# Designing a minibinder against a DUF3211 domain-containing protein

Target, a DUF3211 domain-containing protein from Sulfolobaceae: MEEKIELLGDGFDEKLVAIFSDPNFLLPNLLGAINVDFKENDFRAEVPMSLLFGKGTYVIYGKIISSLNSVIYVINVAGYGPDKGGKIRIDLQKGKVTINVNLSIPIEPINGRVIKSRIKEFKNKANELIRLERIKRKI

Starting minibinder, 81 residues: MTEEDRRELRELERLYRRFRETGDEAFIRAMLRRARPLVRKYAGEEGLFSVAYAEQLERQGKVKDFFRDFGRNMIRFFRNQ

Computed backbone of the complex, before any changes:
Amino acid sequence: MEEKIELLGDGFDEKLVAIFSDPNFLLPNLLGAINVDFKENDFRAEVPMSLLFGKGTYVIYGKIISSLNSVIYVINVAGYGPDKGGKIRIDLQKGKVTINVNLSIPIEPINGRVIKSRIKEFKNKANELIRLERIKRKI
Amino acid sequence: MTEEDRRELRELERLYRRFRETGDEAFIRAMLRRARPLVRKYAGEEGLFSVAYAEQLERQGKVKDFFRDFGRNMIRFFRNQ
Repeated sequence: MEEKIELLGDGFDEKLVAIFSDPNFLLPNLLGAINVDFKENDFRAEVPMSLLFGKGTYVIYGKIISSLNSVIYVINVAGYGPDKGGKIRIDLQKGKVTINVNLSIPIEPINGRVIKSRIKEFKNKANELIRLERIKRKI
Repeated sequence: MTEEDRRELRELERLYRRFRETGDEAFIRAMLRRARPLVRKYAGEEGLFSVAYAEQLERQGKVKDFFRDFGRNMIRFFRNQ
């Protein structure tokens, strides 16, 4: 699945790298992830998914690569080899945050719509979430 | 659904009932394994993935409430075909 969103905000700049490089902020709010573990630049989380006969989760893991004005999550799906996973790229500019999600996920015809819905919910809430996070972090 | 498919569904229902009566996961494991041809026929690759997910959970020895609901929902799915 592919999804791109743009967030516009007068106070947005490169300092938001601290927020977007934190998987405890990004993965729950963007993907609906739970049970997030983060050590150094490595993360692991569980993403809720729809099964045809029920509900489950899949495990994502990978690395976070931060630069001055970008954050990249390199994502693997546990138990699926190189066929599942992808990248989330966050580009930070003055007044604008661009988020580009490019993922292959389990049962994509169903769960692609689920993830796109979560990304849309994040887009609608993102400016308030970022505002609260900046207050919490005093940035 | 064919008569052969209905006979298979009745066998799946018997295995599920045995699981519910005994709590023995060997019956749910047998049900999941036996269901694959019907799942392929009526639910395609998405259904096969869902069965494989359930089989992995069973090997990990977790979540009997999951199997109660999963097995019931699978039977309900086939009855509506």

The site centres on the target's Leu51, Leu52, Phe53 and Gly54, a hydrophobic loop flanked by strand residues Met49, Lys55, Gly56 and Thr57. Tyr80, Pro106, Ile107, Pro109 and Ile110 lie nearby. All structures and outcomes here are computed predictions, and none comes from an experiment.

The starting binder presents Glu46, Phe49, Ser50 and Tyr53 from helix 3, and Phe66, Phe70, Asn73, Met74 and Phe77 from helix 4. Each candidate is built on the best design so far, the current lead, and compared with it.

## The helices facing the hydrophobic loop

The I28V/M31F/F70Y variant is predicted to bind far more tightly than the starting design. Binder positions 28 and 31, in helix 2, make no lasting target contact before or after, while Tyr70 rests against the target's Phe53 as Phe70 did. The binder's Ser50 moves its hydrogen bond from the backbone of target Leu52 to that of Leu51, and binder Phe49 leaves Leu51. Altered packing within the binder could contribute, but no single substitution can be credited. All three enter the current lead.

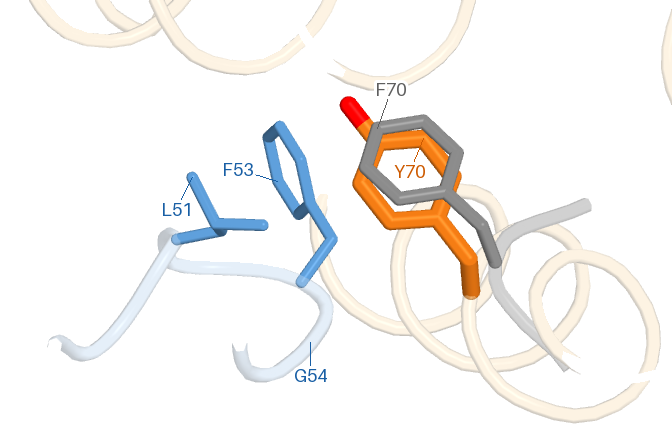
F70Y beside target Leu51, Phe53 and Gly54, with the old side chain gray, the new one orange and target residues blue. Here and below, any dashes link polar atoms that lie close in one sampled model; the description keeps to bonds found in a majority of the models.

Judged against the current lead, S50D confers diminished predicted binding. The binder's Ser50 touches target Leu51 and hydrogen-bonds to its backbone, whereas Asp50 touches Leu51, Leu52 and Phe53 and bonds to the backbone of the latter two. Meanwhile, binder Glu46 loses target Ile107, and binder Phe49 loses target Met49 and Pro106. Those losses, and the cost of burying a charge, may outweigh the new bonds.

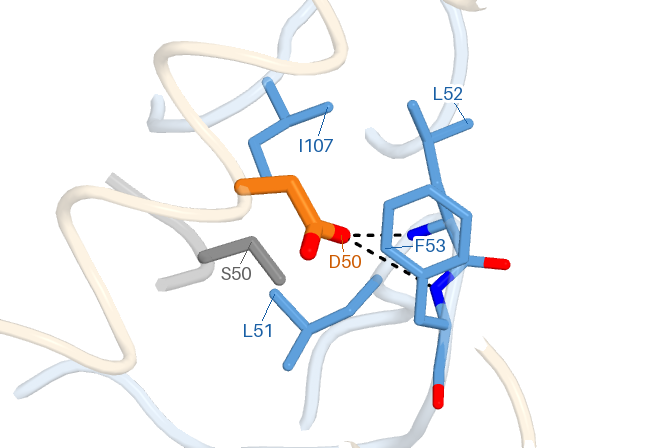
S50D with target Leu51, Leu52, Phe53 and Ile107.

Carrying E45D, the modelled complex appears less stable than with the current lead. Neither residue at this binder position in helix 3 keeps a contact with the target, so contacts do not explain the result. Aspartate's lower helix propensity is one possible cause.

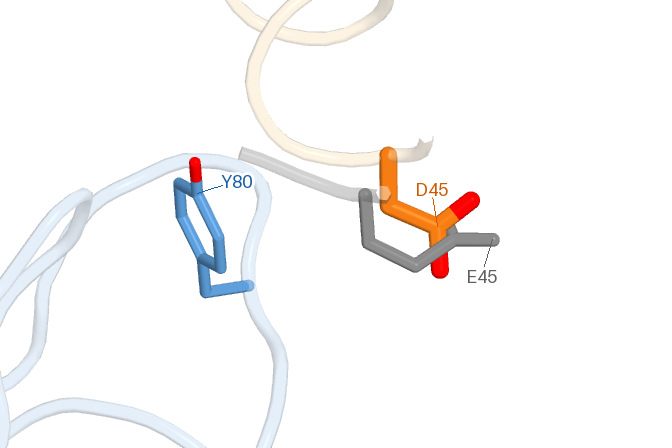
E45D with target Tyr80.

With F77H, the binder likely ranks alongside the current lead in predicted binding. Histidine lies against the target's Phe53 as phenylalanine does, although binder Ser50 loses touch with that residue. A smaller, more polar ring seems adequate here, but the lead keeps Phe77.

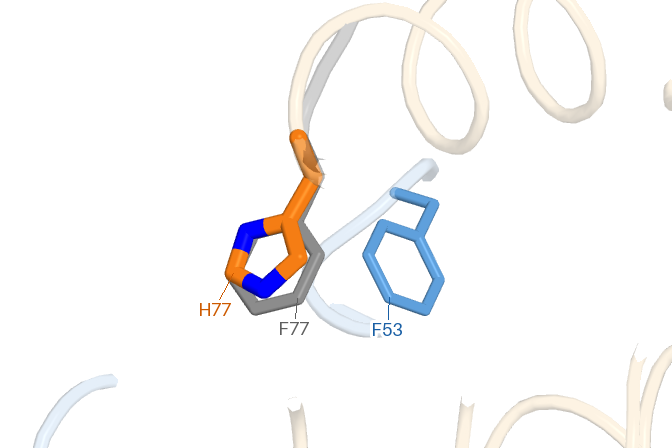
F77H with target Phe53.

Grafting N73Q onto the current lead is predicted to loosen its grip greatly. The binder's Asn73 both leans on target Phe53 and hydrogen-bonds to its backbone, while the variant cannot be reliably placed on the target. Glutamine offers the same amide one carbon farther out, which suggests that reach matters here.

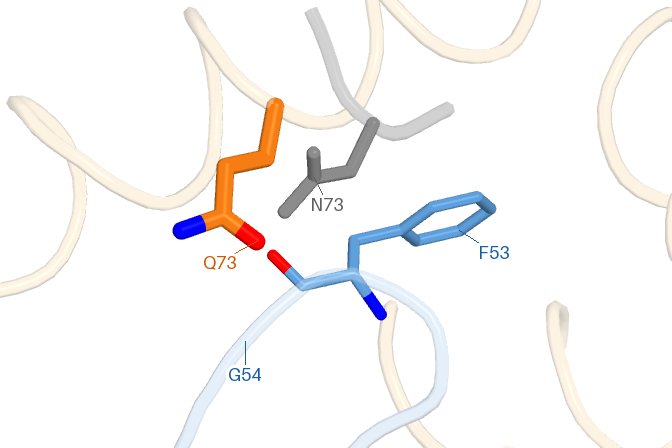
N73Q with target Phe53 and Gly54.

Taken alone, the D69K variant is predicted to bind less tightly than the current lead. The binder's Asp69 only grazes target Phe53, and Lys69 makes no persistent contact. Elsewhere, binder Ser50 trades target Leu51 for a backbone bond to Leu52, and binder Glu46 loses target Pro109. Binder Phe49 and Tyr70 pick up target Leu51 and Gly54, respectively. The charge reversal may act indirectly, by changing how the binder sits.

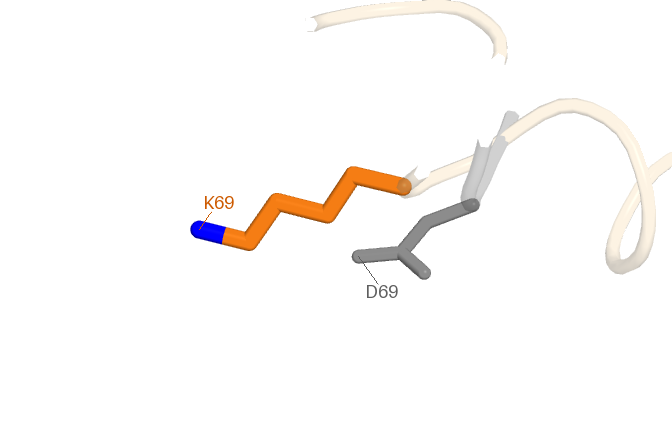
D69K, with the old binder laid onto the new pose and no target residue near enough to draw.

Against the current lead, Y70P confers greatly diminished predicted binding. The binder's Tyr70 meets target Phe53, but the proline variant yields no dependable arrangement. Proline removes the ring and a backbone hydrogen-bond donor, probably distorting helix 4.

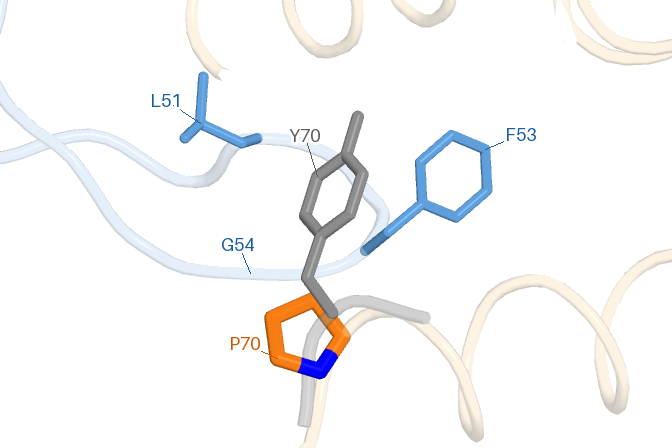
Y70P laid onto the earlier pose, with target Leu51, Phe53 and Gly54.

Carrying E46D/D69L/F77M, the computed complex appears far less stable than with the current lead. In the lead, Glu46 lies against target Ile107 and Pro109, Asp69 brushes target Phe53, and Phe77 presses on it. The variant's placement is uncertain, and the effects of a shortened side chain, a lost charge and a lost ring cannot be separated.

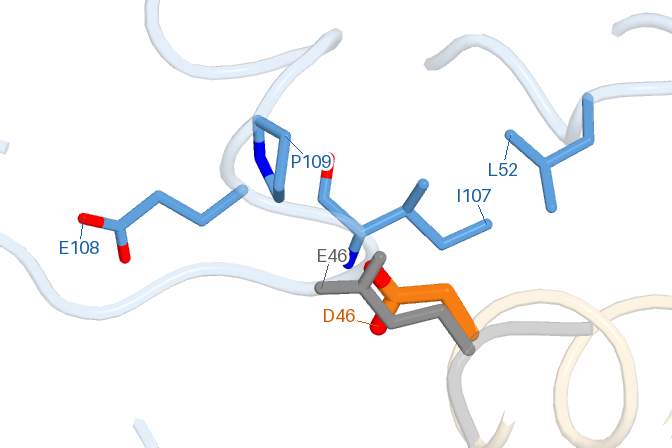
E46D laid onto the earlier pose, with target Leu52, Ile107, Glu108 and Pro109.

## Around the target's Leu52 and Phe53

With G47I, the binder likely ranks above the current lead in predicted binding. Gly47, in binder helix 3, scarcely reaches target Leu52, whereas isoleucine fits against Leu52, Phe53 and Ile110. Binder Val39 also gains target Phe53, though binder Phe49 loses target Met49, Tyr80 and Pro106. The new side chain plausibly fills a hydrophobic gap, and replacing glycine may steady the helix. Ile47 is carried forward.

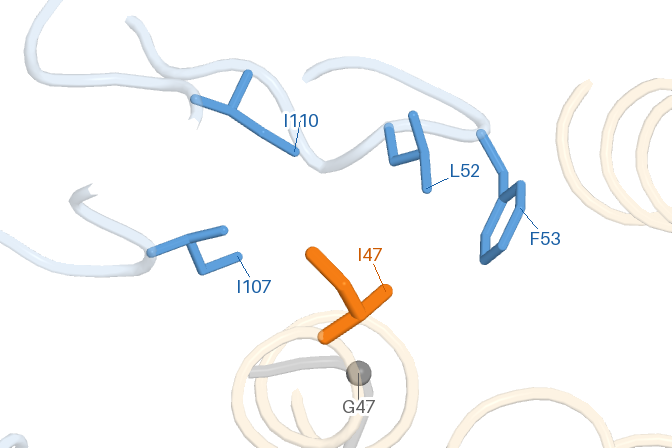
G47I with target Leu52, Phe53, Ile107 and Ile110.

Grafting N73Y onto the current lead sharply loosens its predicted grip. No trustworthy model of the complex emerges to compare with binder Asn73's hold on target Phe53. Like glutamine, tyrosine is probably too long to reproduce that backbone hydrogen bond.

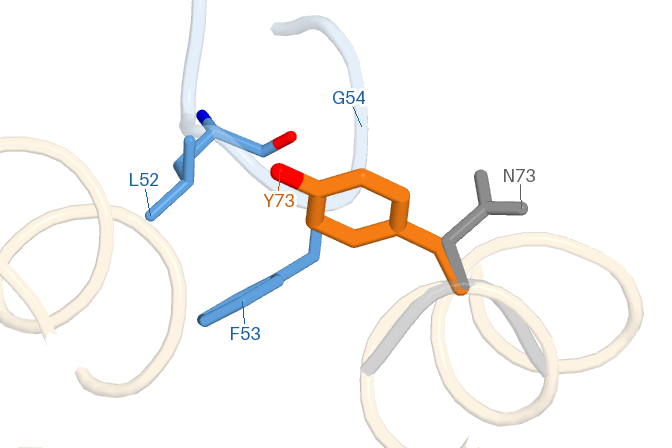
N73Y laid onto the earlier pose, with target Leu52, Phe53 and Gly54.

The N73R/M74A/F77L variant is expected to bind far less tightly than the current lead. All three original binder residues touch target Phe53, and the variant finds no clear position on the target. The result fits the other substitutions of Asn73, but trimming Met74 and Phe77 could also be responsible.

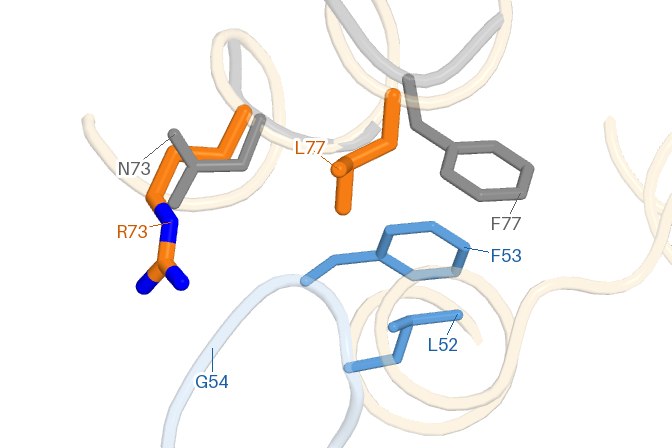
N73R/F77L laid onto the earlier pose, with target Leu52, Phe53 and Gly54.

## Helix 2, away from the target

Judged against the current lead, E25P confers essentially no change in predicted binding. Neither residue at binder position 25 holds a target contact. This part of helix 2 apparently accommodates proline, but the lead retains Glu25.

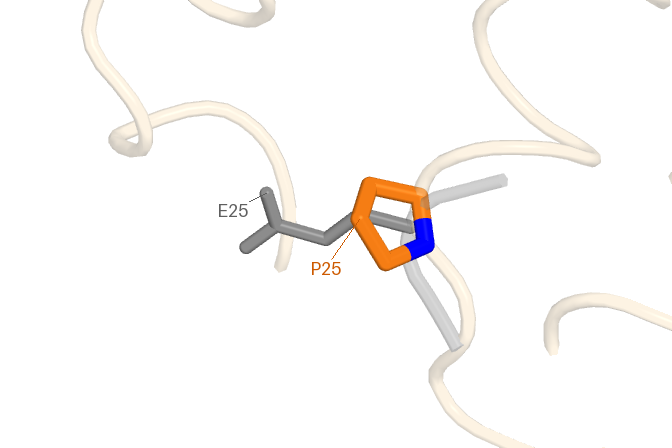
E25P, with no target residue near enough to draw.

## The target's strands and the loops beside them

Carrying Y53L, the modelled complex appears much less stable than with the current lead. The binder's Tyr53 spans target Met49, Leu51 and Gly56 and hydrogen-bonds to the backbone of Thr57. Leucine keeps only Met49, and a new contact between binder Phe49 and target Tyr80 does not appear to compensate.

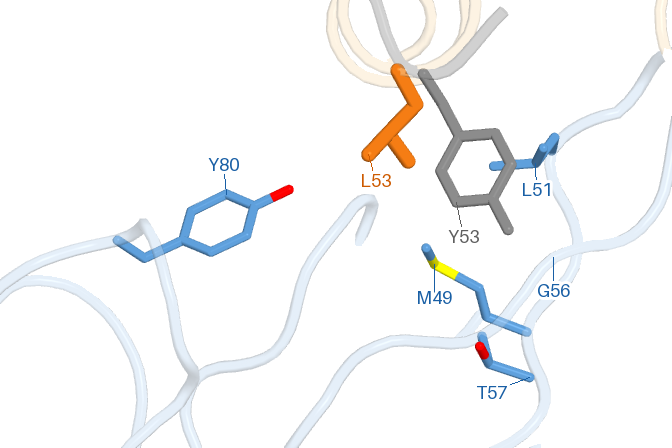
Y53L with target Met49, Leu51, Gly56, Thr57 and Tyr80.

With Y53V, the binder likely ranks far below the current lead in predicted binding. Of the tyrosine's target partners, valine retains only Leu51. Both aliphatic replacements suggest that hydrophobicity alone is insufficient, though they cannot separate the value of the broad ring from that of its hydroxyl.

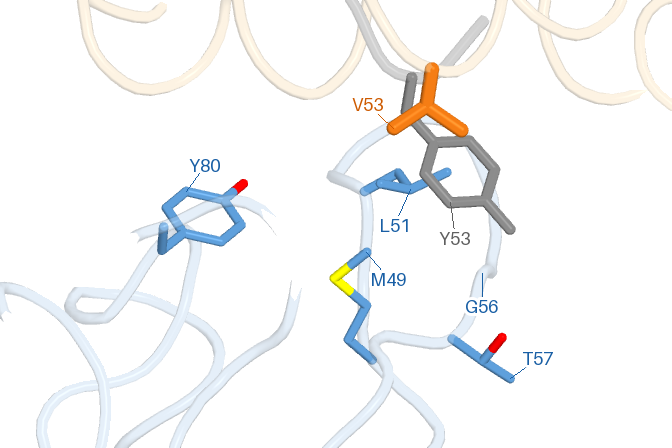
Y53V with target Met49, Leu51, Gly56, Thr57 and Tyr80.

Grafting S50R onto the current lead is expected to loosen its grip severely. The binder's Ser50 sits close enough to bond to target Leu51's backbone, and the arginine variant has no convincing fit. Together with S50D, this suggests that the spot suits neither added bulk nor charge.

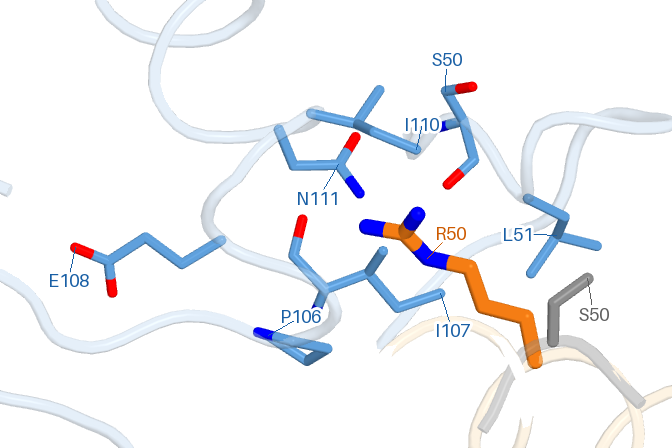
S50R laid onto the earlier pose, with target Ser50, Leu51, Pro106, Ile107 and Ile110.

The S50F/Y53M/Y70F variant is predicted to bind far less tightly than the current lead. It removes the binder hydroxyls that bond to the backbone of target Leu51 and Thr57, along with that of Tyr70, which adjoins target Phe53. Its placement is unresolved. The starting design has a defined modelled interface with Phe70, so the first two substitutions are likelier causes, though none is isolated.

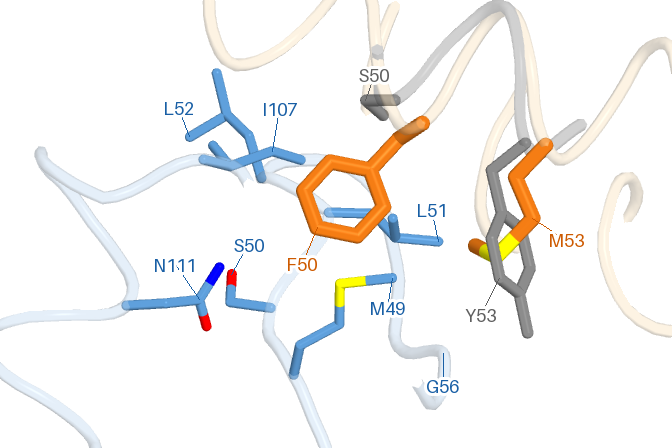
S50F/Y53M laid onto the earlier pose, with target Met49, Leu51, Leu52, Gly56 and Ile107.

Judged against the current lead, F49I confers improved predicted binding. The binder's Phe49 by now touches only target Ile107. Isoleucine keeps that contact and adds target Tyr80, while binder Ile47 loses target Ile110. A compact, branched side chain may fit this hydrophobic patch better than a flat ring. Ile49 joins the lead.

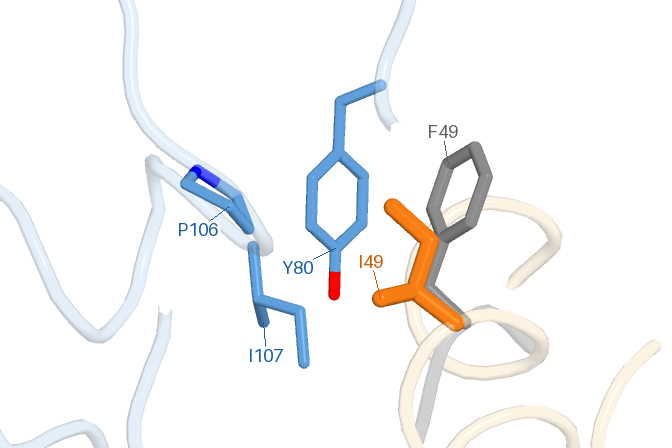
F49I with target Tyr80, Pro106 and Ile107.

Carrying A43L/F66Y/F77G, the computed complex appears far less stable than with the current lead. In the lead, Ala43 skims target Leu52 and Phe53, Phe66 covers target Leu51, and Phe77 meets target Phe53. The variant gives no reliable structure for the complex. Crowding at 43, a hydroxyl at 66 or a helix-weakening glycine at 77 could each contribute.

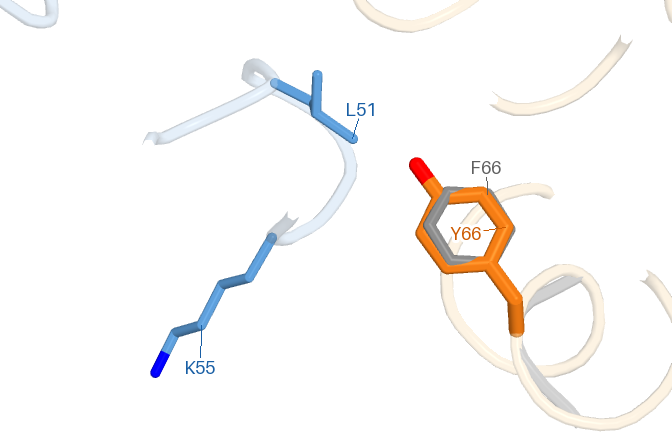
F66Y laid onto the earlier pose, with target Leu51 and Lys55.

## The interface as a whole

The best design carries I28V/M31F/G47I/F49I/F70Y. It is predicted to bind far better than the starting design, and its interface is modelled with confidence.

Final sequence: MTEEDRRELRELERLYRRFRETGDEAFVRAFLRRARPLVRKYAGEEILISVAYAEQLERQGKVKDFFRDYGRNMIRFFRNQ

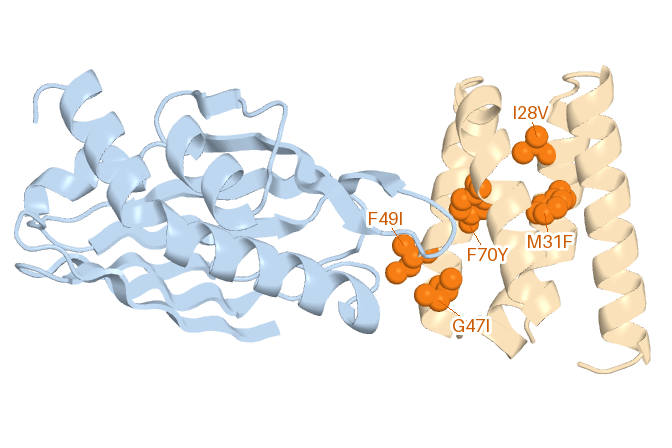
The final complex, with the target pale blue, the binder pale orange and side chains that differ from the start as orange spheres.

The predictions favor surrounding the target's Phe53 with hydrophobic side chains, supplied by binder Val39, Ile47, Tyr70, Met74 and Phe77, with histidine tolerated at 77. Binder Ile47 also covers target Leu52, and binder Phe66 covers target Leu51. Isoleucine is preferred to phenylalanine at binder position 49, facing target Tyr80 and Ile107, while binder Glu46 rests on target Pro109.

They also favor three hydrogen bonds to the target's backbone, each from a side chain of suitable size: binder Ser50 to Leu51, binder Tyr53 to Thr57, and binder Asn73 to Phe53. On the binder, they argue against bulk or charge at 50, aliphatic residues at 53, longer side chains at 73 and proline at 70. Aspartate at 45 and lysine at 69 are disfavored too, even though those positions make little or no contact with the target.